# Side-chain changes in a minibinder against a putative TetR family regulator

A lone tryptophan lay among the arginines and small hydrophobic residues of a mostly helical site on the target, a putative TetR family transcriptional regulator from Gordonia hirsuta. The binder was a helical minibinder of 69 residues. All structures and changes in binding described here were computed, and none was measured.

Target sequence, possibly one domain of the protein: MLDAAAQVLVEEGYANFTVNAVTRRAGASKSTVYSWFGNREGLLQAVVNTHYDRSSEWLRPHPDGPRKALLRFAAALIQSLQDDLAVAITRAAMSAPELRKIQLAGGYGRVQPLTAEFLRQAARAGDLRIDDPDAAAKAFFGLVVQDDQVLRLLGEARLTPQEVRVRAEFAVGAFFRVYAP

Starting binder sequence: SDEDEIIAAFERFVKENKPDPFNLGLYLIDFFDFVEDFLDDGESLEDAIERALRKLERVVERYERRAAR

Predicted starting complex, target first:
């Protein structure tokens, strides 16, 4: 069900995202959708929430320290923001007030507090010197994301894996120069 | 260059194993790390790459087996 909904959003866009279109793709009944998700908005909310739940697992402690953890997280973040579904959700949020709220609270808004908490712990351990973990998390995202989402929304191609690696290494290197103990 | 050979080996791995495109940037970070570790241990570039590819296979299996569950 949710995979079919995600495909409809990517392929047909927000304006064509309907319970009928999703159920035709999934081979499911409309009553199943209404029972599980309530309506079109509930179905769309489930797609968005499921997509962004994946990102909460990327930022984990690493045996080689917080620099390696942040490097792996930066690469995963850049790659995830290049994803067609991520682009489609962001494009839809530009014209859908309810989706803007979900996007801000669940997607980027979820990942940022998790990053701030990770940075707070790294600072407590003496690996970084951070006065304001929330501001440091925003700075980290700025260095990592740059203008990639805007360029993808304008139709630019995805970064290659090597370009992702080079960008992640640059961002983490710059971040550690700013927040060195 | 060593970097070009490492990237070429990774690209062959991707063609042969077809890992989830969602994770390719992360896998390349790990692959460079594995190669550098073996080079630091004194192995030739060719041997370091070969051993790093075997480690990468295990990483991909773990990540993609978890996602399938």
């Amino acid at each position: 069900m949710l995979d079919a909904a995600a495909q409809v959003l990517v392929e047909e866009g927000y304006a064509n995202f309907t319970v009928n279109a999703v159920t035709r793709r999934a081979g499911a009944s409309k009553s199943t959708v209404y029972s599980w998700f309530g309506n079109r908005e509930g179905l769309l909310q489930a797609v968005v929430n499921t997509h962004y739940d994946r990102s909460s697992e990327w930022l984990r402690p690493h045996p080689d320290g917080p620099r390696k953890a942040l490097l792996r997280f930066a690469a995963a973040l850049i790659q995830s923001l290049q994803d067609d579904l991520a682009v489609a959700i962001t494009r839809a949020a530009m014209s859908a007030p309810e989706l803007r709220k979900i996007q801000l609270a669940g997607g980027y808004g979820r990942v940022q507090p998790l990053t701030a908490e990770f940075l707070r712990q790294a600072a407590r351990a003496g690996d970084l010197r951070i006065d304001d973990p929330d501001a440091a998390a925003k700075a980290f995202f700025g260095l990592v994301v740059q203008d990639d989402q805007v360029l993808r929304l304008l139709g630019e191609a995805r970064l290659t894996p090597q370009e992702v690696r080079v960008r992640a290494e640059f961002a983490v290197g710059a971040f550690f120069r700013v927040y060195a103990p | 260059s060593d970097e070009d050979e490492i990237i070429a080996a990774f690209e062959r791995f991707v063609k042969e194993n077809k890992p989830d495109p969602f994770n390719l940037g992360l896998y390349l970070i790990d692959f460079f790390d594995f190669v550098e570790d073996f080079l630091d241990d004194g192995e030739s570039l060719e041997d370091a790459i070969e051993r790093a590819l075997r480690k990468l296979e295990r990483v991909v299996e773990r990540y993609e087996r978890r996602a399938a569950r």

Binder helix 2 supplied most of the initial interface. Its F22, L24, L26, L28, I29 and F32 packed against the target, while D30 and D33 formed salt bridges with target R72 and K68, respectively. From helix 1, E3 paired with target R165 and I7 rested on target Q162. From helix 3, Y63 hydrogen-bonded to target R72. Each trial changed the best design so far, termed the reference, and was compared with it. Changed positions always belong to the binder.

Trial 1. The variant with F to L at position 22 was predicted to be about as able to bind as the starting design. In helix 2, F22 had packed against target R54, S80 and D83. The smaller leucine kept the D83 contact, and its backbone hydrogen-bonded to target Q79, which suggested that an aromatic ring was dispensable here. The reference stayed the same.

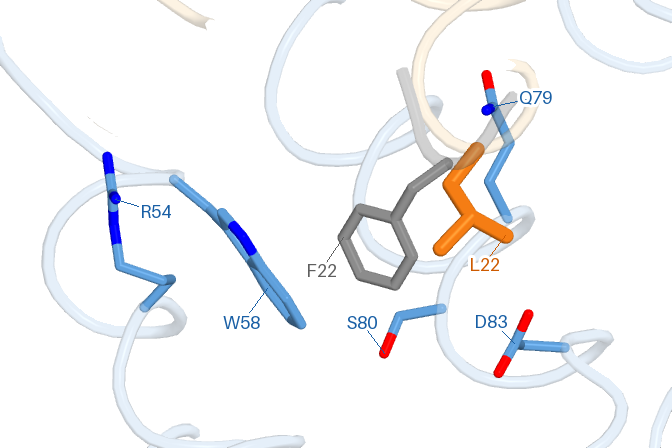
F to L at position 22 near target R54, Q79, S80 and D83, with the old side chain gray, the new one orange and target residues blue. Throughout, dashed lines are the polar contacts of just the one model drawn; a bond that most other predictions lack is treated as absent in the text.

Trial 2. For F to Y at position 22 with D to P at position 30, the computed binding was far weaker. No reliable pose emerged, and neither change was kept. Proline could not replace the salt bridge from D30 to target R72 and, lacking an amide hydrogen, may have distorted helix 2. Its effect could not be separated from that of the tyrosine.

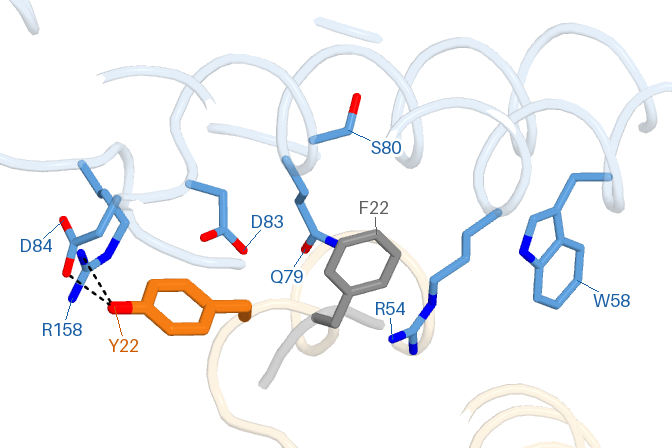
F to Y at position 22, with target R54, W58, Q79, S80 and D83.

Trial 3. The predicted affinity conferred by P to Q at position 21, G to F at position 25, L to W at position 26 and F to E at position 32 trailed that of the reference by a wide margin. The variant could not be placed with confidence and was dropped. G25 had grazed target A75, Q79, P161 and V164, and L26 had lain against target R72, so large rings there may have lacked room. Glutamate also removed the ring that F32 had laid on target R165, whereas P21 had made no lasting contact.

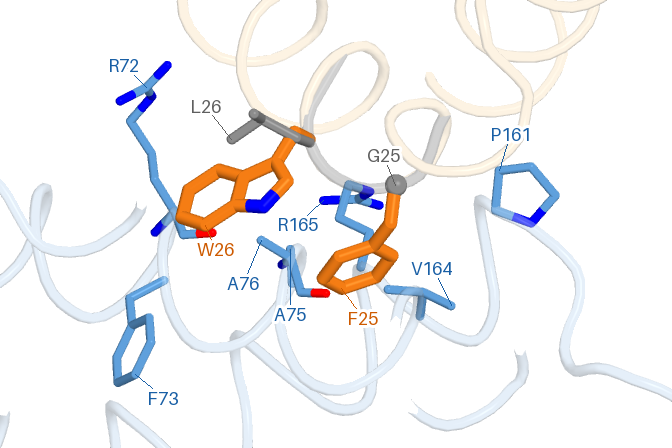
L to W at position 26 and G to F at position 25, overlaid on the earlier pose, with target R72, A75, P161 and V164.

Trial 4. With I to F at position 29, the modelled binder appeared to bind less strongly than the reference. I29, in helix 2, had packed on target L71 and R165. Phenylalanine kept L71 but exchanged R165 for R72, and binder L28 lost its packing on target Q162. New polar contacts, including a salt bridge from binder E36 to target K68, did not compensate. The ring probably fitted less well than the compact, branched isoleucine, which was retained.

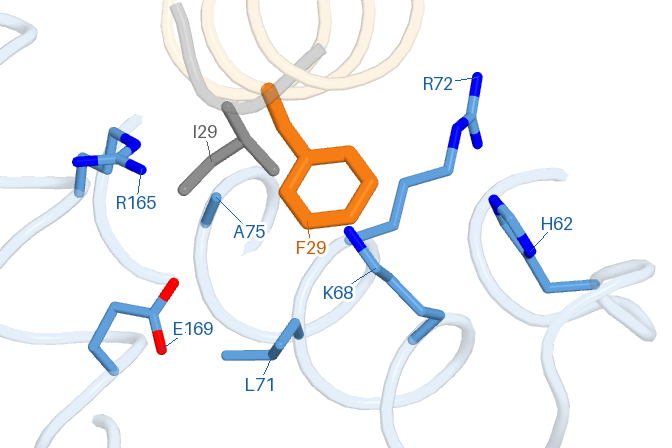
I to F at position 29, with target K68, L71, R72 and R165.

Trial 5. The binder was modified by I to E at position 29, and its predicted affinity fell steeply. No dependable pose was obtained. Despite the nearby target arginines, a carboxylate was presumably costly to bury against target L71. Together with trial 4, this pointed to a need for a hydrophobic side chain of moderate size, and I29 stayed.

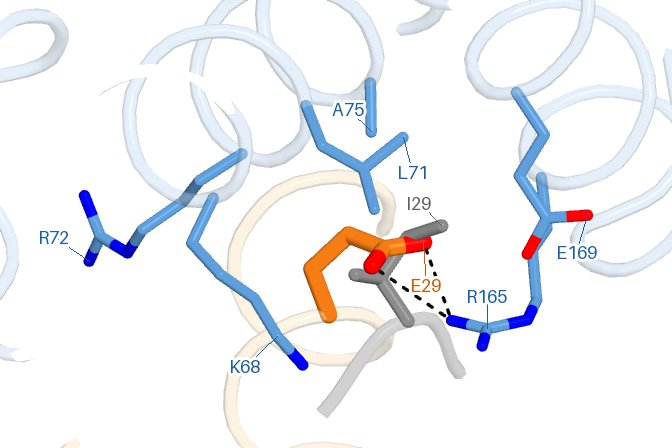
I to E at position 29, with target L71, R72 and R165.

Trial 6. Bearing L to V at position 26, the binder was predicted to bind far more strongly. Leucine had packed only on target R72, whereas valine also reached target W58, A75 and A76. Binder N23 gained packing and a hydrogen bond with W58. Binder F22 lost contact with target D83, and binder D33 no longer lay near the like charge of target D64. The shorter side chain probably let helix 2 settle against the tryptophan and alanines. This variant became the reference.

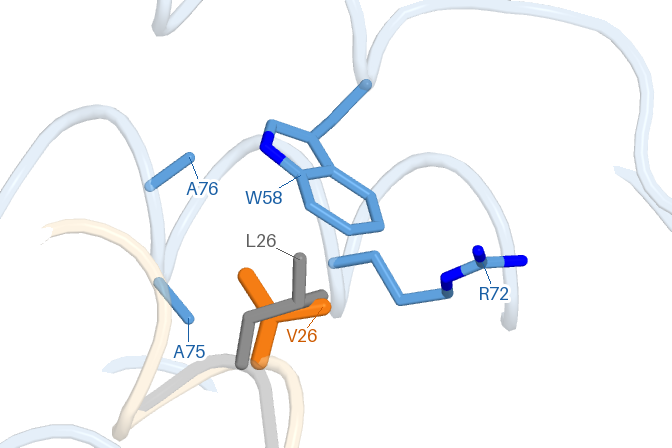
L to V at position 26, with target W58, R72, A75 and A76.

Trial 7. The variant with F to Y at position 22, L to K at position 28, D to E at position 33 and Y to V at position 63 was judged by computation to be much less able to bind. It had no trustworthy pose and was discarded. L28 had packed on target P161, Q162 and R165, so lysine may have brought a repelling charge to that arginine. The other changes altered residues that had met target H51, R54 and S80 (F22), K68 (D33), and W58 and R72 (Y63), leaving the cause unresolved.

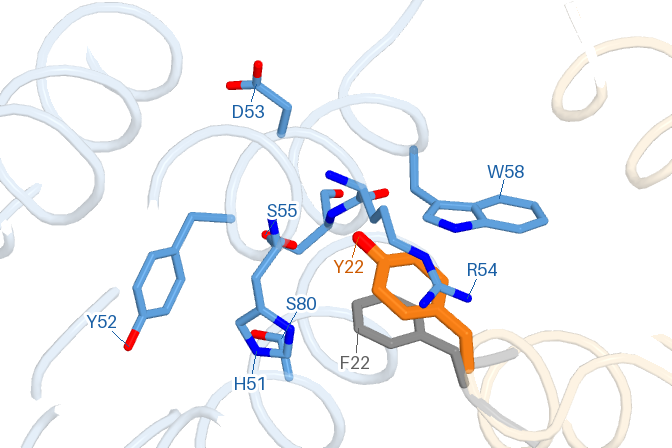
F to Y at position 22, overlaid on the earlier pose, with target H51, R54, W58 and S80.

Trial 8. For F to Y at position 22 with L to Q at position 28, the calculation gave far weaker binding. Tyrosine still packed on target R54 and S80, and it hydrogen-bonded to the backbone of target H51 and, through its own backbone, to target Q79. Glutamine added a hydrogen bond to target R165 but lost leucine's packing on target P161. The new bonds may not have repaid the cost of burying polar groups, although neither change was tested alone. Both were dropped.

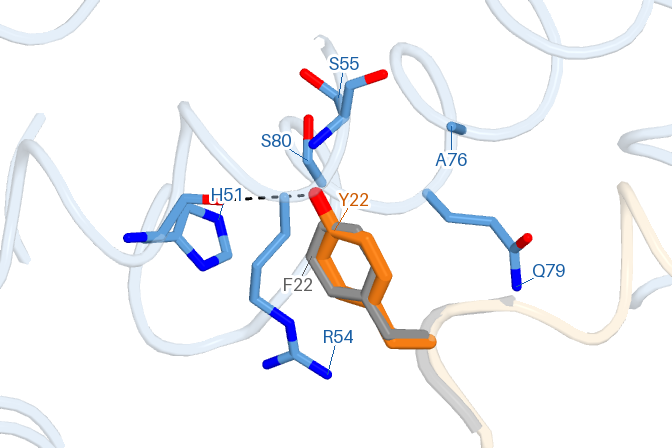
F to Y at position 22, with target H51, R54, Q79 and S80.

Trial 9. The expected affinity conferred by F to Q at position 32 fell short of that of the reference. In helix 2, F32 had packed on target R165. Glutamine kept that contact and added a hydrogen bond, but a flat aromatic face probably suited the arginine better than a flexible amide did. F32 was retained.

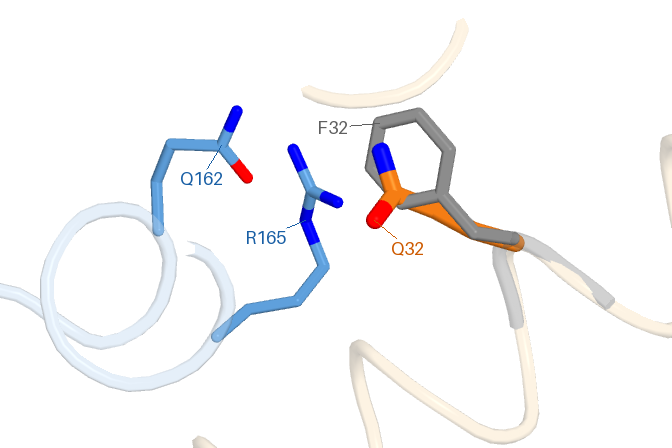
F to Q at position 32, with target Q162 and R165.

Trial 10. With P to E at position 21 and F to L at position 22, the binder appeared in the model to bind more strongly than the reference. At the start of helix 2, position 21 kept its backbone hydrogen bond to target Q79. Leucine held target R54 and exchanged target H51 and S80 for D83. These contacts did not clearly explain the gain. Leucine alone had been neutral in trial 1, but on a different background, so neither change could be credited. Both were carried forward.

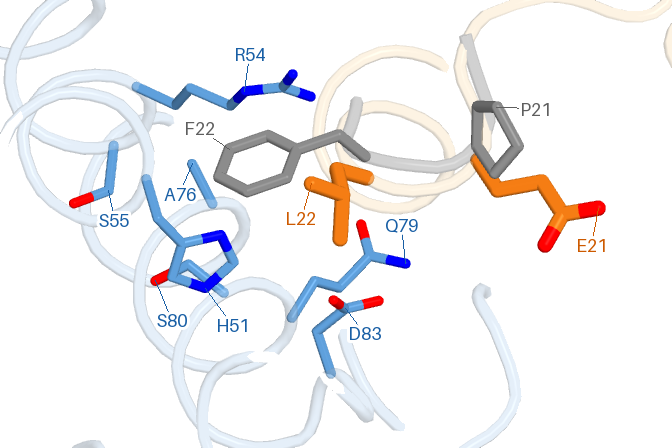
F to L at position 22 and P to E at position 21, with target H51, R54, Q79, S80 and D83.

Trial 11. The binder was modified by E to A at positions 46 and 57, V to A at position 59 and Y to D at position 63, and its computed affinity rose. All lay in helix 3, and the alanine positions made no lasting target contact before or after. Y63 had packed on target W58 and hydrogen-bonded to target R72, whereas aspartate only brushed W58. The contacts did not account for the improvement, though alanine may have steadied the helix. This variant became the reference.

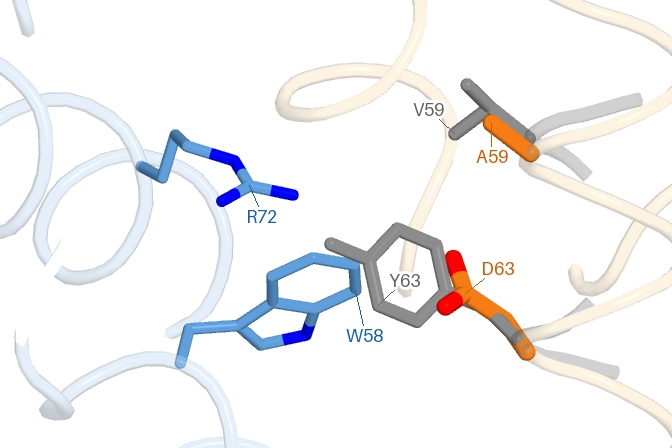
Y to D at position 63 and V to A at position 59, with target W58 and R72.

Trial 12. Bearing E to A at position 3 and D to N at position 30, the binder was expected to bind less strongly. Alanine lost the hydrogen bond to target Q162 and the salt bridge to target R165. D30 had paired with target K68 and R72, whereas asparagine only hydrogen-bonded to R72. Binder D33 gained a salt bridge to R72 and binder Y27 packed on target W58, but the lost charge pairs apparently mattered more. Both acids were retained.

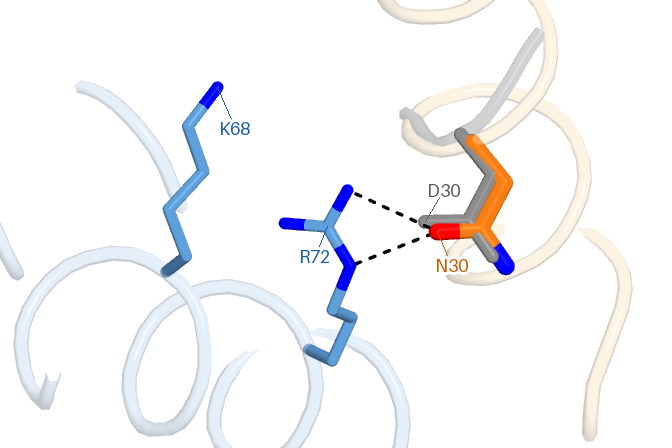
D to N at position 30, with target K68 and R72.

Trial 13. The variant with Y to D at position 27 and L to S at position 28 was predicted to be far less able to bind. It lacked a convincing pose and was set aside. Y27 had only skimmed target W58, while L28 had covered target P161, Q162 and R165. The small, polar serine was therefore the likelier cause, although this was not isolated.

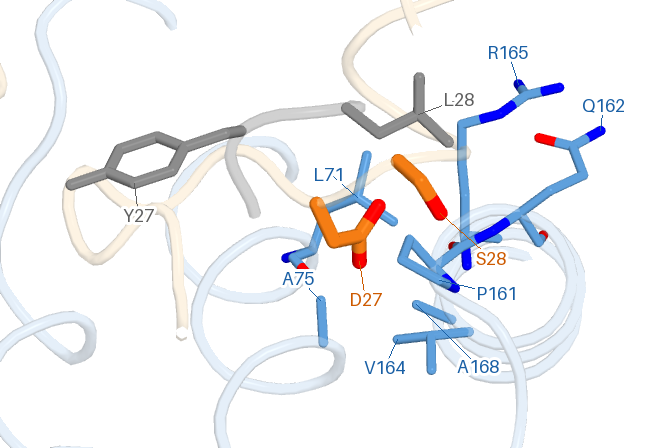
L to S at position 28 and Y to D at position 27, overlaid on the earlier pose, with target P161, Q162 and R165.

Trial 14. For D to Y at position 20, the computed binding was much weaker. D20, in the loop before helix 2, had formed a salt bridge with target R54. Tyrosine found no stable partner, and the pose shifted. Binder E21, L22 and N23 lost contacts with target Q79, D83 and W58, respectively. Binder I7 and E11 came to rest on target P161, and binder E21 approached the like charge of target D3. The salt bridge had probably anchored this end of the helix, and D20 was kept.

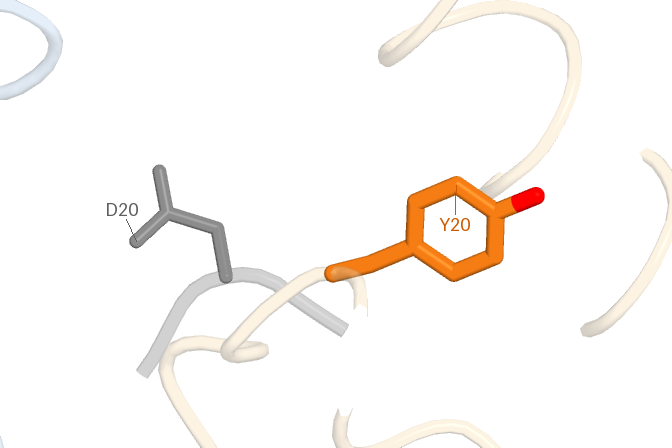
D to Y at position 20, with the old binder overlaid on the new pose and no target residue close enough to be drawn.

Trial 15. The modelled affinity conferred by E to Q at position 3, L to D at position 28, D to A at position 63 and R to F at position 66 lay far below that of the reference. No credible pose was found, and the changes were dropped. Phenylalanine removed a positive charge near target R60, and D63 had had little contact to lose. However, glutamine could not form the salt bridge to target R165, and aspartate put a charge where leucine had packed on target P161. Either may have contributed.

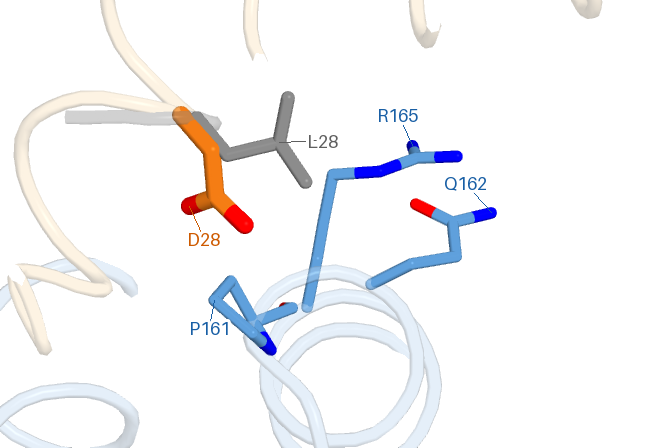
L to D at position 28, overlaid on the earlier pose, with target P161, Q162 and R165.

The best design overall was that of trial 11, which combined the changes from trials 6, 10 and 11. It was predicted to bind far more strongly than the starting design, with a confidently modelled interface.

Final binder sequence: SDEDEIIAAFERFVKENKPDELNLGVYLIDFFDFVEDFLDDGESLADAIERALRKLARAVERDERRAAR

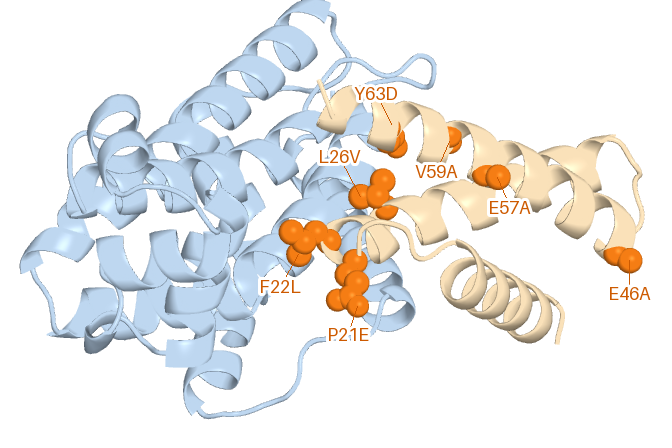
The final complex, with the target pale blue, the binder pale orange and side chains that differ from the start shown as orange spheres.

The predictions favored a binder whose helix 2 presented closely fitting hydrophobic side chains. These were valine at position 26 against target W58, R72, A75 and A76, isoleucine at 29 against target L71 and R165, and phenylalanine at 32 on R165. Leucine at 28, on target P161, was also favored, although its polar replacements were tried only alongside other changes. Position 22 accepted leucine or phenylalanine. Around this core, the models preferred an acid at position 20 for target R54 and, on the evidence of a joint test, acids at 3 and 30 for target R165, K68 and R72. They disfavored a ring or a charge at 29, and the exchange of hydrophobic side chains for polar ones even when a hydrogen bond was gained. On less direct evidence, large rings at 25 and 26, tyrosine at 22 and proline at 30 were also best avoided.